The target is an N-acetyltransferase from a Gammaproteobacteria bacterium.

Target sequence: MSEAKSESMLALQPVLSGSLVRIEPMRADDHDALFAVARDPLIWEQHPAHDRWQPAVFRKLFDEGLASGGGLTVRDATSGEVIGSSRYYEFRPDKRDISIGYTFLARRCWGSTYNHELKRLMLDHAFGFVDRVWFHIGIHNLRSRRAIVKVGGRLSHEVLDDPDRNGVSMAYYYIDRPAAQR

Starting minibinder: MTEREEIRELARALLEAMGIPVRSDEEADRFAERIARRYGLTGEILISQLKPNLALQRYLARRR

The predicted pose of the binder on its target:
């Protein structure tokens, strides 16, 4: 129990807590709770993968997240309700960077500071071991692009029909580790 | 190598990268079982999850 009381045994699947959200490692039994959020088509409206609300498509997304080693379940800190997911991916030790993405939140959390706190918690954790965090956002996902700028994201470049992103046109945003944390 | 043996070897490597000596196969198996139970993982999914976390822990160990 004492060693199991550490917040997380795997650094890419931390337990992170704030006043609005609690972030936990994704578990195999989280599928139904996450799908209850993800089945809302409006969550995916601006996302390049518009069909993630469909059961078979979401099952695949969930299984990939579960197997990725960086998949996270996001809960409302007050109610404990599952409100979404996010993921660390593409850790590059030679570049000292990592990516954050695959993020969705229940629509009741939009237009508030939930996403800001979610990103801050994940960024602060990642900056313990990398110097830069990347975000890959579909060029037409204006909501997500606006949201990342609000948390300090800077646009690096865009790639139309990006071969590294399955032909999806992507905007590449980054946030560098603050000098005070170096 | 069987699936069980691969999981054991990944768990062993992960503990060693974290600086925790592994004295027996049973210690590696017990660690793998704790992870499997905590995250509800088995088989190939557990293997897939352990690999990227091992890469991170080796990176951290080199920085020490």
């Amino acid at each position: 129990m004492s060693e199991a009381k550490s917040e997380s045994m795997l650094a890419l699947q931390p337990v992170l807590s704030g006043s609005l959200v609690r972030i936990e490692p994704m578990r195999a039994d989280d599928h139904d709770a996450l799908f209850a959020v993800a089945r809302d088509p409006l969550i995916w409206e601006q996302h390049p993968a518009h069909d993630r609300w469909q059961p078979a498509v979401f099952r695949k997304l969930f299984d990939e997240g579960l197997a990725s080693g960086g998949g996270l379940t996001v809960r409302d800190a007050t109610s404990g309700e599952v409100i979404g997911s996010s993921r660390y991916y593409e850790f590059r030790p030679d570049k000292r960077d990592i990516s954050i993405g695959y993020t969705f939140l229940a629509r009741r959390c939009w237009g508030s500071t939930y996403n800001h706190e979610l990103k801050r918690l994940m960024l602060d954790h990642a900056f313990g071991f990398v110097d830069r965090v990347w975000f890959h956002i579909g060029i037409h996902n204006l909501r997500s692009r606006r949201a990342i700028v609000k948390v300090g994201g800077r646009l690096s470049h865009e790639v139309l029909d990006d071969p590294d992103r399955n032909g999806v046109s992507m905007a590449y945003y980054y946030i560098d580790r603050p000098a005070a944390q170096r | 190598m069987t699936e069980r043996e691969e999981i054991r070897e990944l768990a062993r490597a992960l503990l060693e990268a974290m600086g925790i000596p592994v004295r027996s196969d049973e210690e590696a198996d017990r660690f793998a079982e704790r992870i499997a139970r905590r995250y509800g993982l088995t088989g190939e999914i557990l293997i897939s999850q352990l690999k990227p976390n091992l890469a991170l822990q080796r990176y951290l160990a080199r920085r020490r």

All structures and binding outcomes here come from computation, not from measurement.

The first design combines R34→H and Y39→F. Binder R34 grazes target E3, while Y39 rests on target L10 and P25 and forms a backbone hydrogen bond with A28. Relative to the starting baseline, the pair is predicted to bind worse. No reliable pose emerges, so neither replacement can be singled out, and both are dropped.

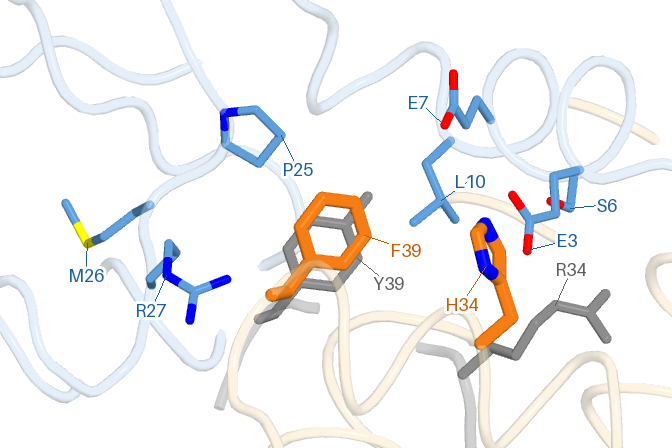
Y39→F and R34→H near target E3, E7, L10 and P25, with old side chains gray, new ones orange and target residues blue. Only one of the repeated predictions is pictured each time, with dashes for its possible hydrogen bonds; a bond that most other predictions lack is treated as absent in the text.

Next is L60→I in helix 3, where the leucine only brushes target F129. The predicted verdict is an improved binder, which becomes the baseline. Isoleucine sits against F129, perhaps because branching nearer the backbone brings its hydrocarbon closer to the ring. Binder R34 also picks up target M9.

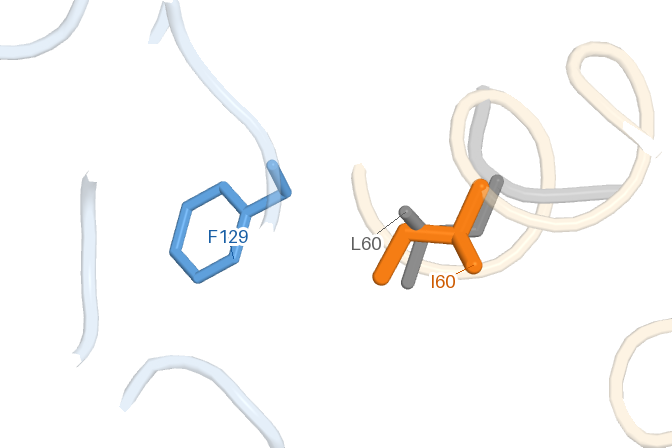
L60→I beside target F129.

N53→Q lengthens a helix 3 residue that lies against target L10 and L12 and hydrogen-bonds to the backbone of L12 and G69. Predicted affinity falls sharply, and the baseline stays. Glutamine keeps those contacts and adds a bond to the target's A11 backbone, so the contacts do not explain the loss.

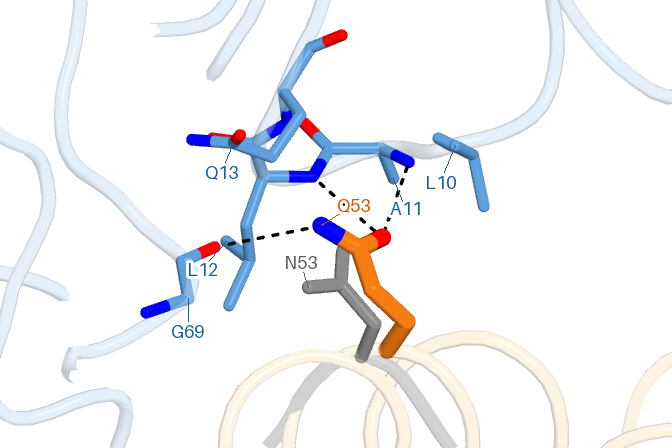
N53→Q among target L10, A11, L12 and G69.

G40→S comes with Q49→K. The binder's loop glycine skims target R27 and A28, while Q49 touches target L10, Q13 and G69 and hydrogen-bonds to Q13. From what the model says, the pair likely diminishes binding, so it is left behind. Serine bonds to R27. Lysine keeps the Q13 bond but fits less closely against that residue, and binder Y39 loses L10. Those losses may outweigh the new bond.

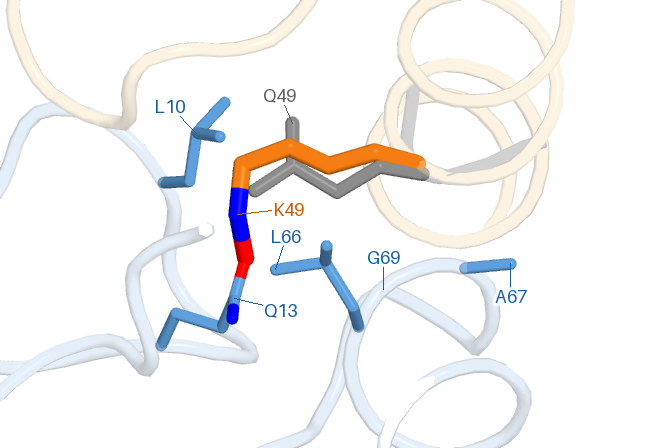
Q49→K near target L10, Q13 and G69.

Y39→L removes the helix 2 ring that lies on target L10 and P25, at the position whose backbone bonds to A28. Association seems to improve in the prediction, making this the baseline. Leucine keeps P25 and the backbone bond but gives up L10, and binder Q49 eases away from target Q13. The ring appears dispensable, though no new contact accounts for the gain.

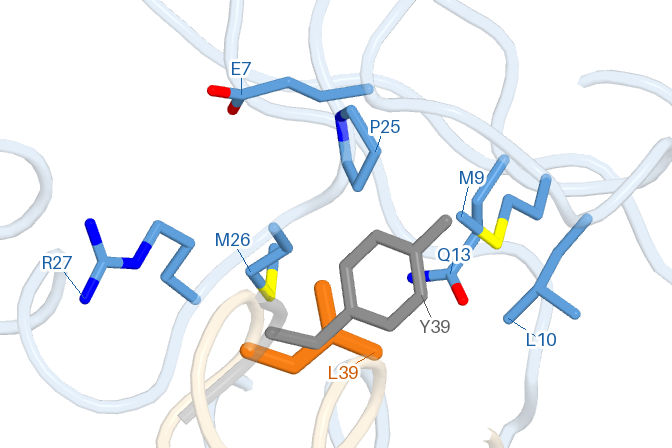
Y39→L near target L10 and P25.

L56→F and Y59→W enlarge neighbors on helix 3. L56 nestles among target A11, L12, F91 and F129. Y59 lies along target F91, P93, R96 and F129, hydrogen-bonding to R96 and the F129 backbone. Against the baseline, the pair is expected to bind far worse and is discarded. The model cannot place it reliably. Crowding is plausible, as is the loss of the tyrosine hydroxyl.

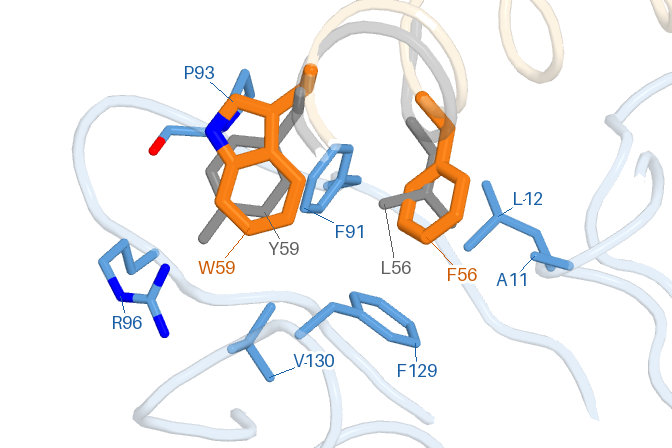
L56→F and Y59→W near target L12, F91, P93, R96 and F129.

I45→Q puts an amide in helix 3 where isoleucine meets target L66 and A67. The computed verdict is a badly impaired binder, so the baseline stands. There is no dependable pose to inspect, but this particular binder may rely on that hydrophobic contact.

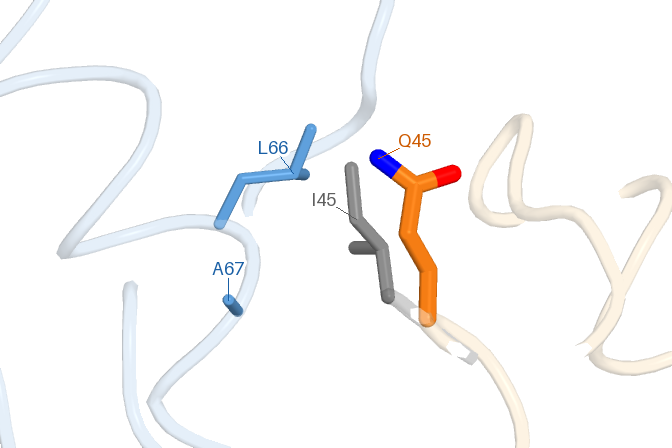
I45→Q beside target L66 and A67.

N53→Q returns, now with Q57→H. N53 still contacts target L10 and L12 and bonds to the L12 and G69 backbone, while Q57 scarcely reaches target A11. Predicted affinity rises, and both replacements are kept. Q53 retains the asparagine's contacts and adds a hydrogen bond to target Q13. H57 leans on A11 and bonds to its backbone. Binder R38 and P52 also gain target S8 and L12, respectively. Since glutamine failed alone, histidine may be what makes it useful, although position 39 has also changed since then.

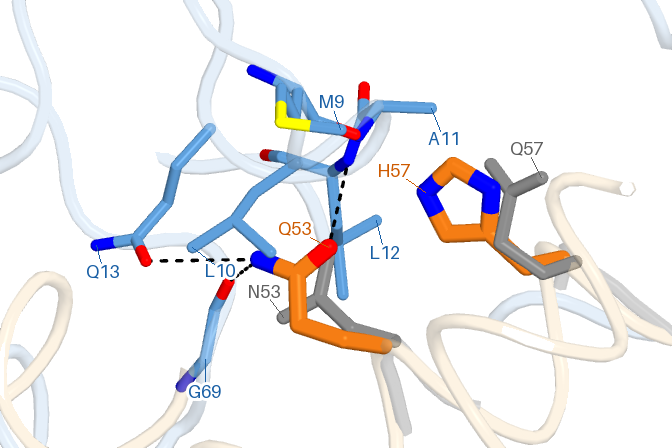
N53→Q and Q57→H along target L10, A11, L12, Q13 and G69.

The next design has L14→N, Q53→G and H57→T. L14, in helix 1, touches target L10. Q53 contacts target L10, L12, Q13 and G69, and H57 holds target A11. The model suggests greatly diminished binding, and none is kept. No trustworthy pose results. Together they probably strip much of the grip on the target's L10 to Q13 loop, and glycine may also loosen the helix.

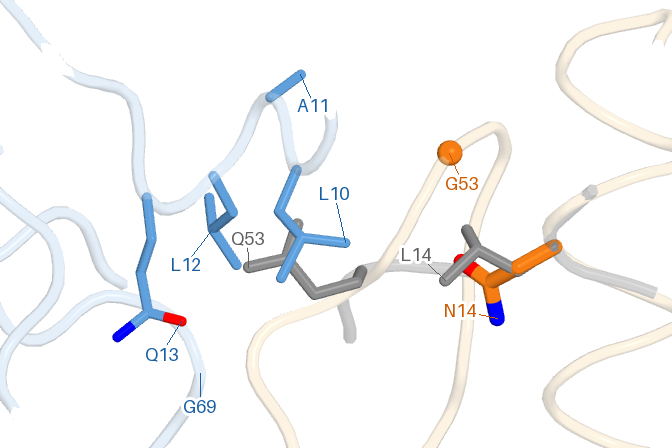
Q53→G and L14→N, laid onto the earlier design's pose, near target L10, L12 and Q13.

Q49→V is paired with R64→K. Q49 bonds to target Q13 and touches G69, while the terminal R64 has no lasting target contact. Computed association seems to improve, giving a new baseline. Valine fits against target A67 and G69, and binder S48 bonds to the A67 backbone, while K64 stays free. A compact nonpolar group plausibly suits these small residues, though valine is not tested alone. The gain comes despite binder M18 losing target M9, Y59 losing its bond to target R96, and R63 easing off R96.

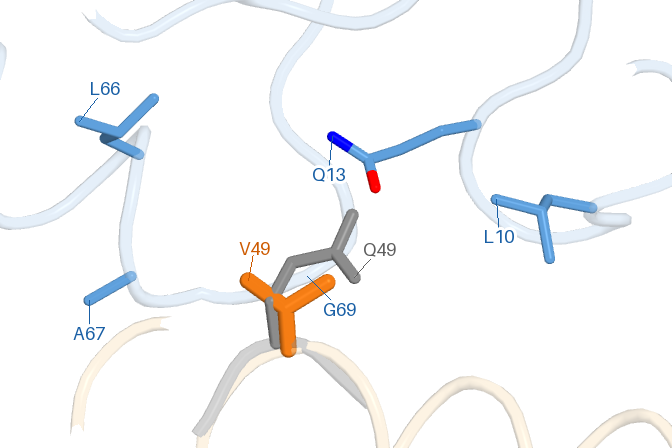
Q49→V near target Q13, A67 and G69.

F31→W enlarges a helix 2 ring resting on target S6 and E7. Relative to the baseline, it is predicted to bind far worse and is set aside. Tryptophan only grazes target S6 and M9, suggesting that the double ring cannot settle against this helix. Binder P52 loses target L12. New contacts from binder M18 and I20 to M9, and Y59's restored bond to target R96, apparently do not compensate.

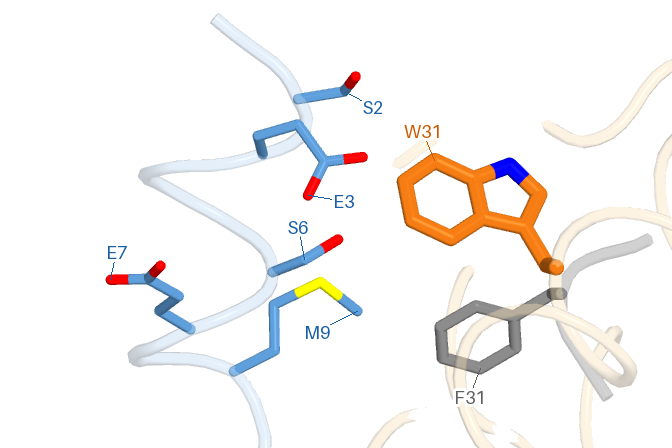
F31→W near target S6, E7 and M9.

L56→D introduces a charge where leucine sits among target A11, L12, F91 and F129. The predicted verdict is a severely impaired binder, leaving the baseline unchanged. The pose is uncertain, but a carboxylate in this oily pocket would presumably lose its water without finding a partner.

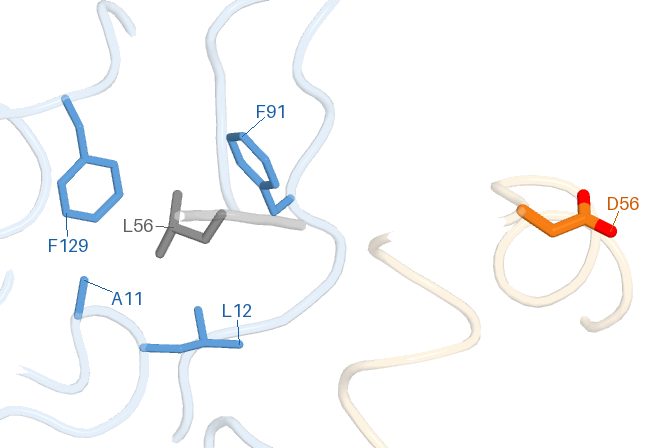
L56→D, laid onto the earlier design's pose, among target A11, L12, F91 and F129.

L39→R, I45→Q and L56→V arrive together. L39 touches target P25 and bonds to A28 through its backbone, I45 touches target A67, and L56 occupies the pocket of target A11, L12, F91 and F129. Modelled affinity rises, and all three enter the baseline. Arginine keeps the leucine's contacts, adding a salt bridge to target E7 and a hydrogen bond to Q13. Valine retains all its pocket neighbors except A11, while Q45 just brushes target L66 and A67.

Elsewhere, binder L14 and M18 gain target L10, and M18 regains M9. Binder R34 loses a salt bridge to target E3, S48 its bond to A67, and P52 its contact with L12. Arginine's new bonds may offset the previously costly I45→Q, but the credit belongs to the combination.

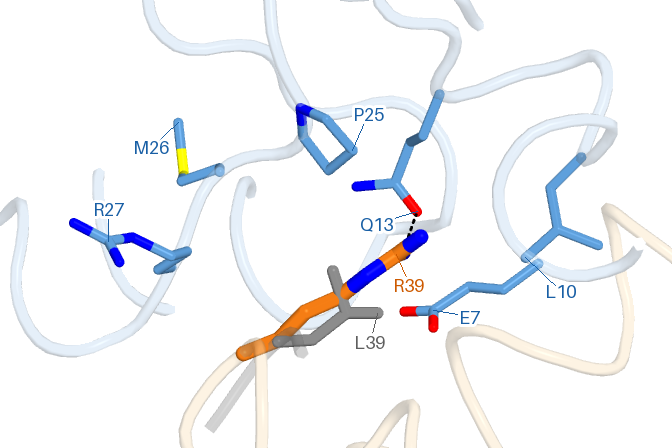
L39→R near target E7, Q13 and P25.

R39→P comes with Y59→L. R39 engages target E7, Q13, P25 and A28, while Y59 spans target F91, P93, R96 and F129 and bonds to the F129 backbone. By the model's account, binding likely drops steeply, so the baseline holds. Proline, which lacks a backbone NH and strains helices, loses the salt bridge and hydrogen bonds, and leucine keeps only F91. Binder R38 also ends up near the like-charged target R27. Either replacement could be responsible.

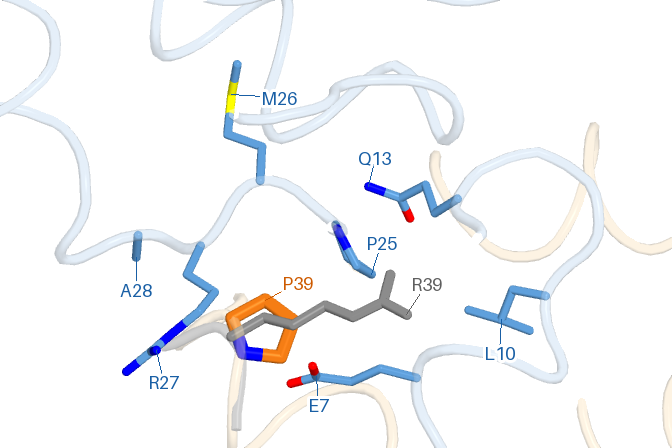
R39→P near target E7, Q13, P25 and A28.

F31→Y, A55→V and R63→N form another design. F31 rests on target S6, and A55 skims target F91. R63 bonds to the target's F129 backbone and touches R96, but sits close to the positive charges of R96 and R177. Predicted association seems to hold, and the baseline is retained. Tyrosine reaches target E3, S6 and E7, and valine meets F91. Asparagine sheds both the repulsion and the backbone bond, and binder M18 loses target M9. Gains and losses may simply cancel.

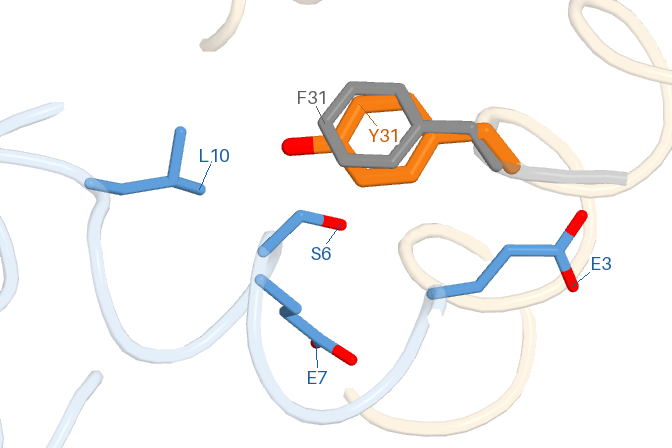
F31→Y near target E3, S6 and E7.

The best design overall carries Y39→R, I45→Q, Q49→V, N53→Q, L56→V, Q57→H, L60→I and R64→K. It is predicted to bind far better than the start, with a confidently modelled interface.

Final sequence: MTEREEIRELARALLEAMGIPVRSDEEADRFAERIARRRGLTGEQLISVLKPQLAVHRYIARRK

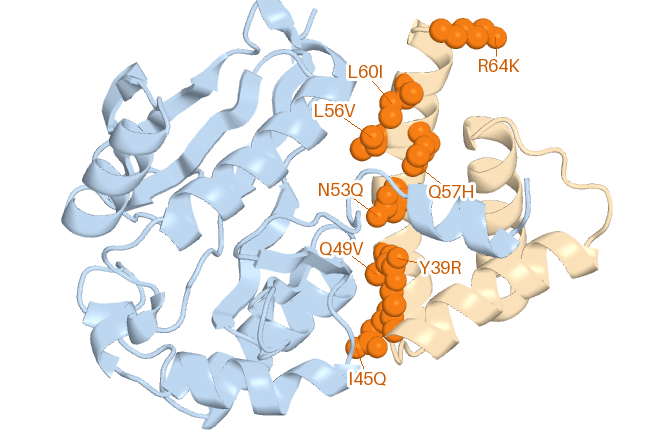
The final complex, with the target pale blue, the binder pale orange and side chains that differ from the start as orange spheres.

For this target, the predictions favor a binder that covers the hydrophobic patch at target L12, F91 and F129 with leucine or valine at 56, tyrosine at 59 and isoleucine at 60. Along the target's L10 to Q13 loop, they favor glutamine at 53 together with histidine at 57, both bonding to backbone, with L14 and M18 against target L10. Valine at 49 suits target A67 and G69. Position 39 should keep its backbone bond to target A28, and arginine there also reaches E7 and Q13.

They argue against aspartate at 56, tryptophan at 31, enlarging 56 and 59 together, combining proline at 39 with leucine at 59, and trimming 53 and 57 while making 14 polar. Glutamine at 45 or 53 depends on context: each is predicted to hurt badly alone, yet both appear in the best design.